Engineer: The target is bacterial 7,8-dihydroneopterin aldolase: MSVKGDRITLSNMVFYGYHGVFEGEKELGQRFEVDVELHMSLLVPGQTDDLEQSVNYVDVYTIVQDIVQERTYNLIEAVAENIAGEILSAYSVDYVVVRVRKPSVPMGGVIDHVEVEITRHSRG

The starting design is a 73-residue minibinder: NKKLERKLKIIKMAIDKRIKDFIEDFKFFLKELEKKKEKNGDDDEEEYKKLIKKFIKHQIEMLILQIKLILSQ

A model of the two together, with the target as the first chain:
Amino acid sequence: MSVKGDRITLSNMVFYGYHGVFEGEKELGQRFEVDVELHMSLLVPGQTDDLEQSVNYVDVYTIVQDIVQERTYNLIEAVAENIAGEILSAYSVDYVVVRVRKPSVPMGGVIDHVEVEITRHSRG
Amino acid sequence: NKKLERKLKIIKMAIDKRIKDFIEDFKFFLKELEKKKEKNGDDDEEEYKKLIKKFIKHQIEMLILQIKLILSQ
């Protein structure tokens, strides 16, 4: 039975990483903010109170932390893509939404951040 | 003139935002330096001072770049 719209959301995970095309970004780093949505039915784990029927979001946090803190990419698109790929490889979810934010971007105006958002479906 | 007044207002807003971001980024940067101190086992104070100066210099350079971009509009 499908329950439309069910998801687990990890909101505004903040990490220090060394992603970017500028040399200062690669050497000195900056903060990155990440959201992850795990789109999946929560009916069975909700009825059974059984973690094995759900996803342990502490493990998901660790996956995101490792990618953002321990790897280096030029583009936050690549950060998001690798987060989505690792999650889909590790867990049986319908699809994942990943948002990666870069707050400290020099622009010809004032913005809060640059954000990429991707959606990736499992094939099953 | 009206165009210059708008650019000066945007620069003030940019400075405010960049100071906020600098404070938060600096907190995390100092945590990263502390991790390096724990892993190395030795304290190389001159190297850490150099990294702090680089960080501050980088932040100033990004602010200057942003101001130049605003003024070029």

Where do they meet?

Analyst: Binder helix 1 lies against the target's strand residues V14, Y16 and R31, and reaches Y18. Helix 2 meets the target's helical residues G24, E27 and L28. Both helices touch the target loop running from P103 to D112. All structures and outcomes here are model predictions, not experimental results.

Engineer: If the binder mutation D25W were made, would binding suffer?

Analyst: Yes, predicted binding suffers badly. D25, on helix 1, forms a salt bridge with target R31 and hydrogen-bonds to its backbone and to target S104. With tryptophan, the binder cannot be placed reliably, perhaps because the ring is too bulky. The starting design remains the reference, the best so far.

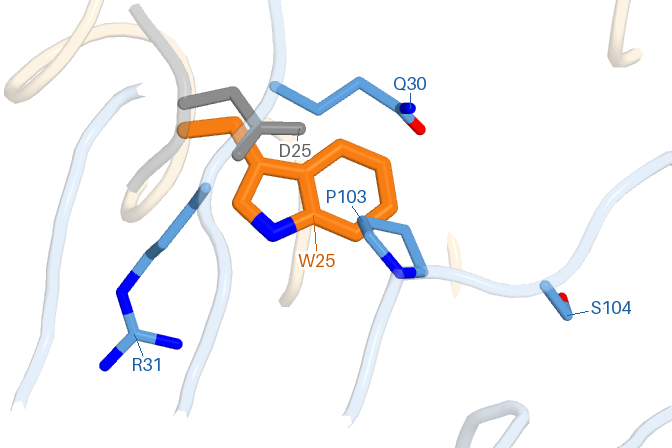
D25W beside target Q30, R31, P103 and S104, with the old side chain gray, the new orange and the target blue. Only one of the repeated predictions is pictured each time, with dashes for its possible hydrogen bonds; the text counts only contacts that most of the models share.

Engineer: What would you expect R18N/M62L to do to binding?

Analyst: Probably nothing. On helix 1, R18 only grazes target S104, V105 and P106, so asparagine has little to lose. On helix 2, leucine rests against target P106 as methionine does. Neither mutation is kept.

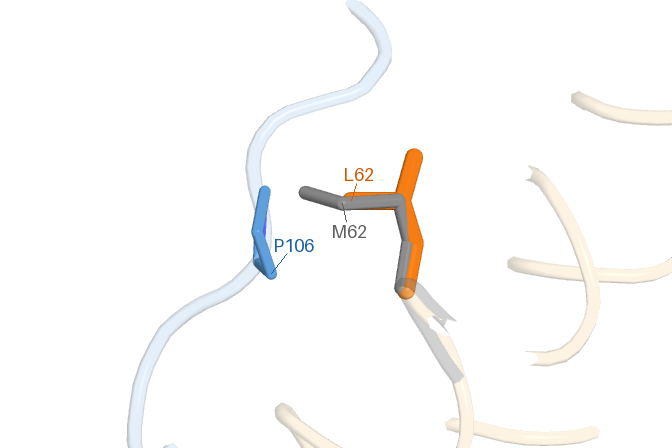
M62L beside target P106.

Engineer: Does Q73A leave binding better or worse than the reference?

Analyst: Neither; predicted binding is about equal. The binder's terminal Q73 touches target G108 and hydrogen-bonds to its backbone. Alanine gives that up, so these contacts seem dispensable. The reference stands.

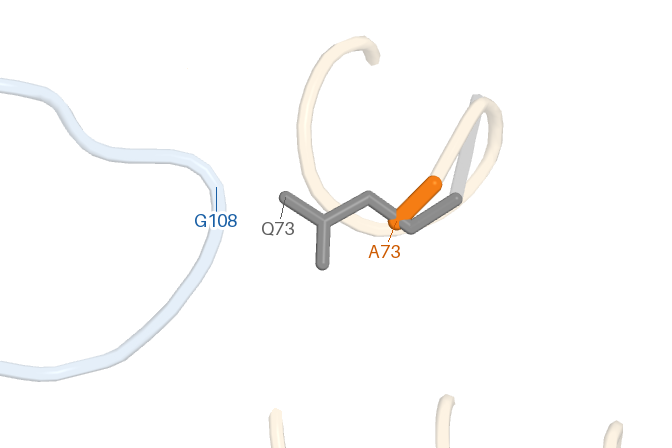
Q73A beside target G108.

Engineer: Would binding suffer with F28M/Q59R?

Analyst: No, it is predicted to improve, and this becomes the reference. On helix 1, flexible methionine keeps phenylalanine's contacts with target V14, Y16 and R31 and adds F15. On helix 2, R59 hydrogen-bonds to the backbone of target G29, where glutamine has no lasting contact. The binder also shifts, bringing its R18 into a salt bridge with target D112 while losing some packing on target P106. Neither mutation can be credited alone.

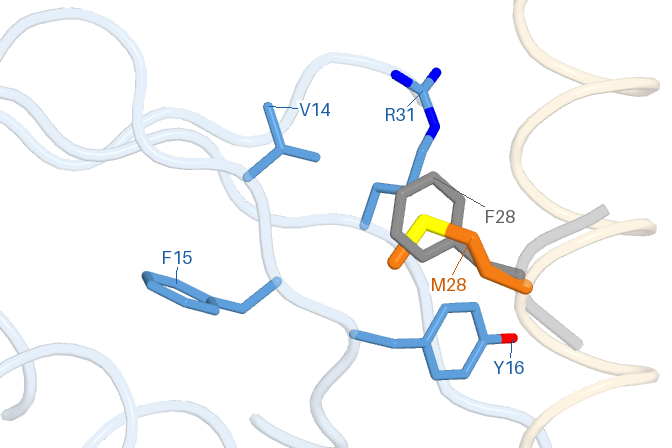
F28M among target V14, F15, Y16 and R31.

Engineer: What should K27P do to binding strength, if anything?

Analyst: Probably strengthen it, so it is carried forward. Neither lysine nor proline at this helix 1 position holds onto the target. Elsewhere, binder K17 gains packing on target V110, binder E32 hydrogen-bonds to target Y18, and binder R18 trades target I111 and D112 for the S104 backbone. Proline often bends helices and may reposition this one, but no contact of its own explains the gain.

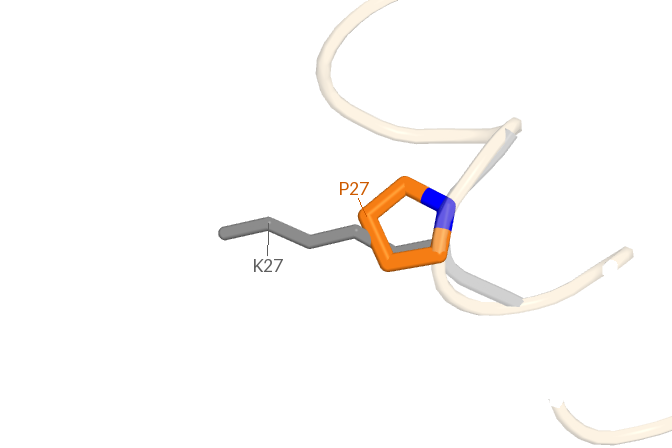
K27P, with no target residue near enough to draw.

Engineer: Tell me whether E24I binds better or worse than the reference.

Analyst: Neither; modelled binding looks level, and E24 stays. Isoleucine on helix 1 still leans on target R31 but cannot form glutamate's salt bridge, suggesting that this charge pair adds little.

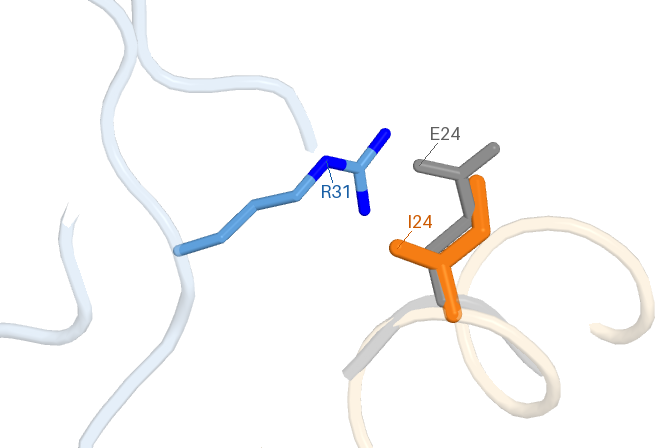
E24I beside target R31.

Engineer: If A14N/K17G were made, would binding suffer?

Analyst: Yes, a large loss is predicted, and the pair is dropped. On helix 1, A14 skims target V110, while asparagine hydrogen-bonds to the backbone of target G109. Glycine loses K17's packing on target V110 and D112 and its bond to the D112 backbone. Glycine may also loosen the helix, or asparagine may crowd the loop; this step cannot separate them.

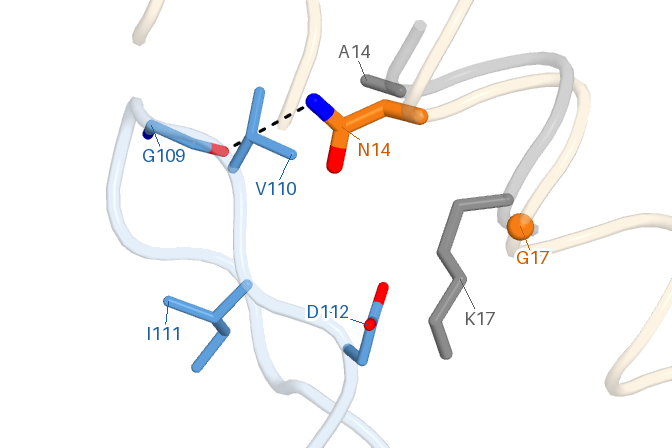
A14N/K17G beside target G109, V110, I111 and D112.

Engineer: What do you expect from I10T/E34V?

Analyst: Probably no change in binding. Both sit on helix 1. Position 10 only brushes target G109 and V110 with either side chain, and position 34 has no regular partner. Binder R59 loses its bond to target G29 without evident cost. The reference is unchanged.

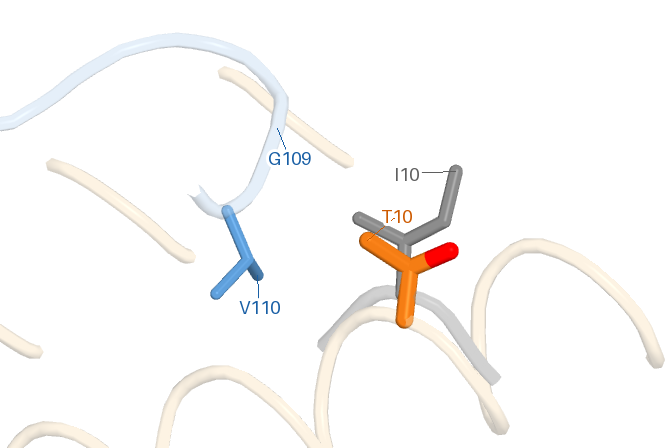
I10T near target G109 and V110.

Engineer: Is binding better or worse with M62N?

Analyst: Neither, by prediction, so M62 remains. Asparagine sits against target P106 just as methionine and leucine do, so this contact apparently does not demand a hydrophobic side chain.

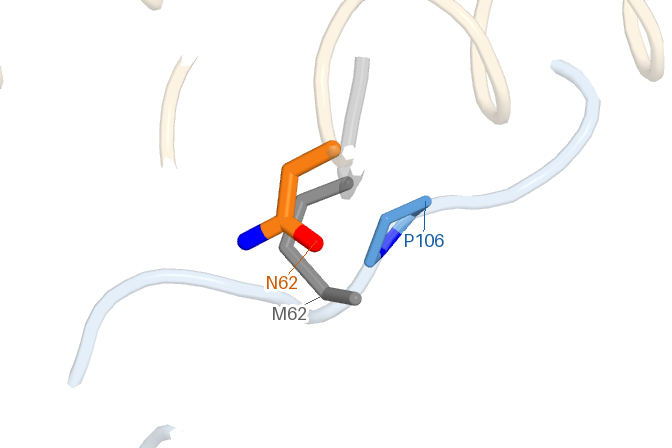
M62N beside target P106.

Engineer: Would K17T hurt binding?

Analyst: No, it is expected to hold steady. Threonine only grazes target V110 and I111, giving up lysine's packing and its bond to the target D112 backbone. Losing those contacts is therefore unlikely to explain A14N/K17G by itself. The reference keeps K17.

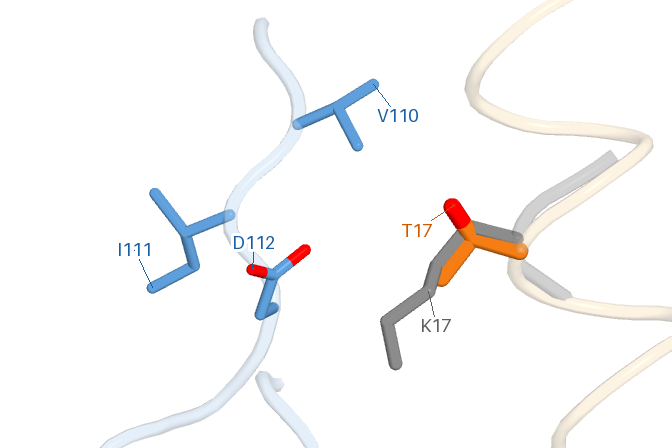
K17T near target V110, I111 and D112.

Engineer: What would R18H do to binding, if anything?

Analyst: Probably nothing, and it is not adopted. Histidine loses arginine's hydrogen bond to the backbone of target S104, while binder D21 picks up a bond to that serine. As with asparagine earlier, the arginine seems replaceable.

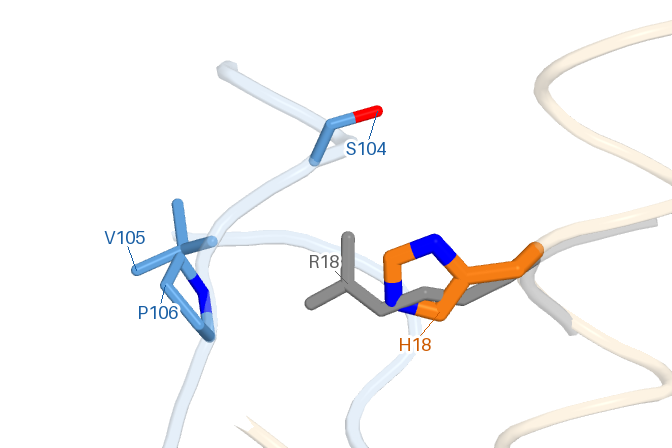
R18H near target S104, V105 and P106.

Engineer: Does M28R/E32K bind better or worse than the reference?

Analyst: Worse, in the prediction, so it is set aside. M28 lies across target V14, F15, Y16 and R31, whereas arginine keeps only Y16. Further along helix 1, K32 still touches target Y16 but lacks glutamate's hydrogen bond to target Y18. Either loss could matter, as could added positive charge near target R31.

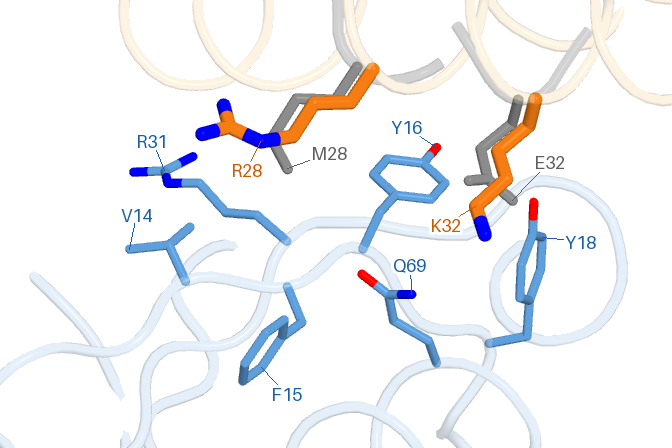
M28R/E32K with target V14, F15, Y16, Y18, R31 and Q69.

Engineer: If E32S/L65V were made, would binding suffer?

Analyst: No, computed binding holds steady. Serine leaves target Y16 but touches Y18 and preserves the hydrogen bond to it, hinting that the bond matters more than the charge. On helix 2, valine maintains leucine's contact with target P106. The reference stays.

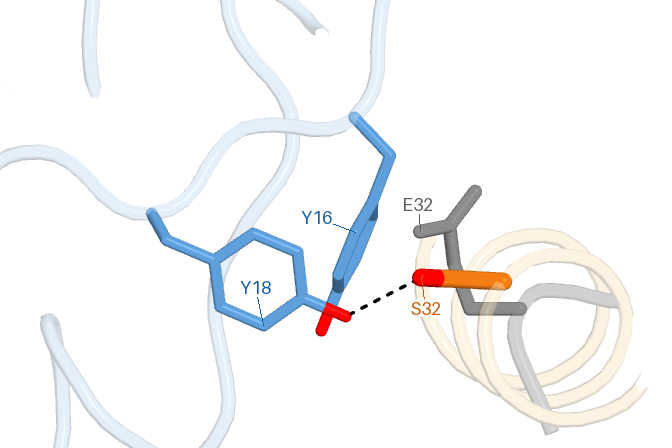
E32S beside target Y16 and Y18.

Engineer: How would you expect A14E/E32L to affect binding?

Analyst: Probably weaken it greatly, so neither is kept. Leucine retains target Y16 but cannot hydrogen-bond to Y18. E14, like alanine, hardly meets target V110, yet binder K17 and R18 lose contacts along that loop. The missing Y18 bond or a larger, acidic residue at binder position 14 could be responsible.

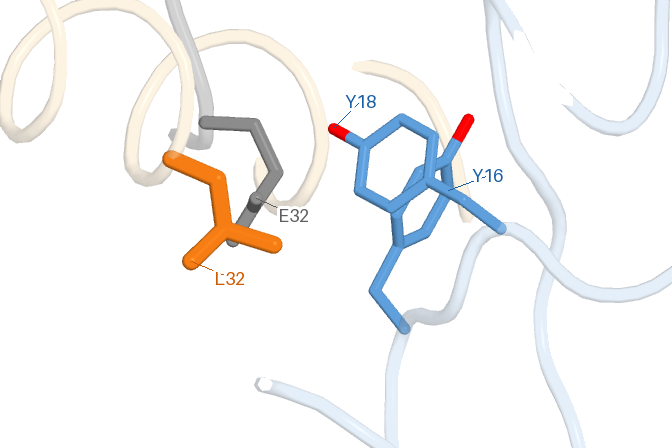
E32L beside target Y16 and Y18.

Engineer: Tell me whether K17E leaves binding better or worse.

Analyst: Worse, as modelled, and K17 stays. Lysine's contacts with target V110 and D112 give way to a negative charge close to D112, and binder R18 loses its bond to target S104. Since neutral threonine is tolerated, repulsion is the likelier cause.

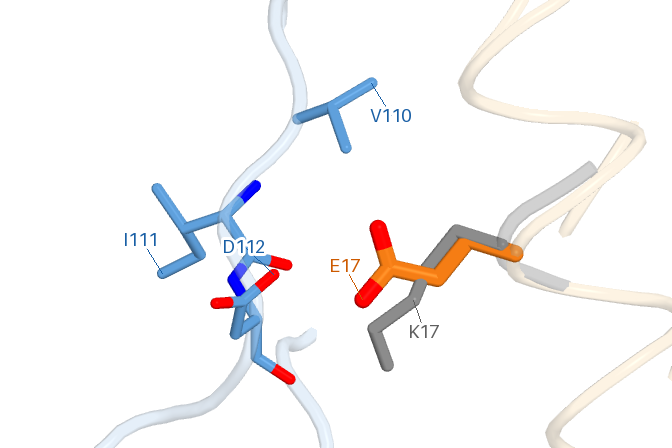
K17E near target V110, I111 and D112.

Engineer: Would binding suffer with D25S?

Analyst: No, predicted binding actually improves, making this the reference. Serine gives up the salt bridge to target R31 and only brushes that residue and Y16, while binder R59 loses its bond to target G29. The contacts do not explain the gain. Together with D25W, it suggests a tight spot that suits a small side chain.

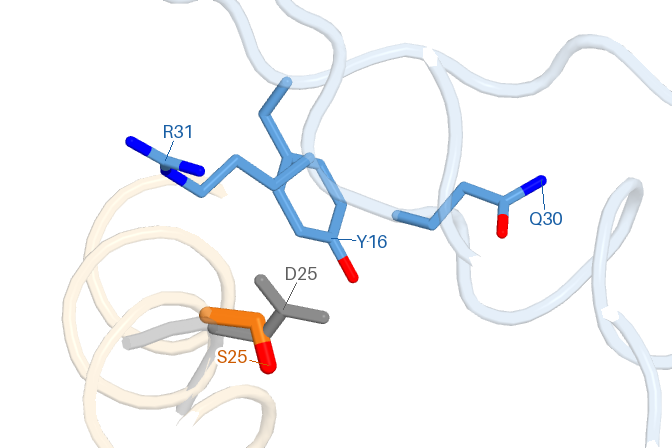
D25S near target Y16, Q30 and R31.

Engineer: Which design is best overall?

Analyst: The one carrying D25S/K27P/F28M/Q59R, predicted to bind far better than the start, with a confidently modelled interface: NKKLERKLKIIKMAIDKRIKDFIESFPMFLKELEKKKEKNGDDDEEEYKKLIKKFIKHRIEMLILQIKLILSQ

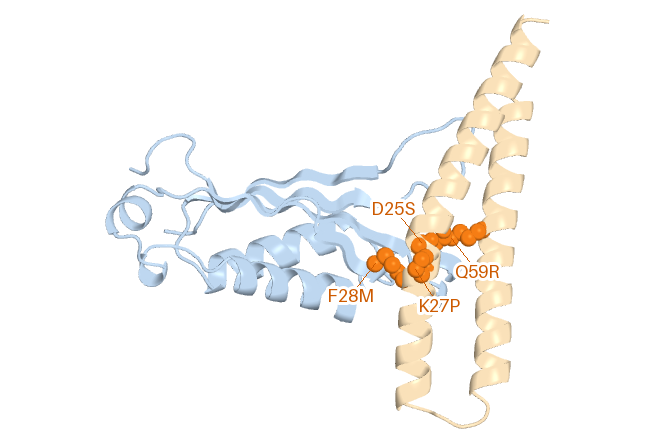
The final complex, with the target pale blue, the binder pale orange and side chains that differ from the start as orange spheres.

Engineer: What does this target want from a binder?

Analyst: The predictions favor hydrophobic packing on the target's V14 to Y16 strand, supplied by binder M28 and F29, and a hydrogen-bonding partner for target Y18 at binder position 32, either glutamate or serine. The evidence at 28 and 32 comes from paired mutations, and M28 shares its gain with R59. They also favor a small serine at 25 and proline at 27, which probably acts indirectly.

On helix 2, binder K54 pairs with target E27, binder H58 meets target G24 and L28, and binder M62, L65, Q66, L69 and I70 cover the target loop from P106 to G109. Binder positions 18, 24, 62, 65 and 73 tolerate the substitutions tried.

The predictions argue against bulk at binder position 25 and negative charge at 17. Less certainly, because those mutations come in pairs, they disfavor enlarging A14, glycine at 17, arginine at 28, and lysine or leucine at 32.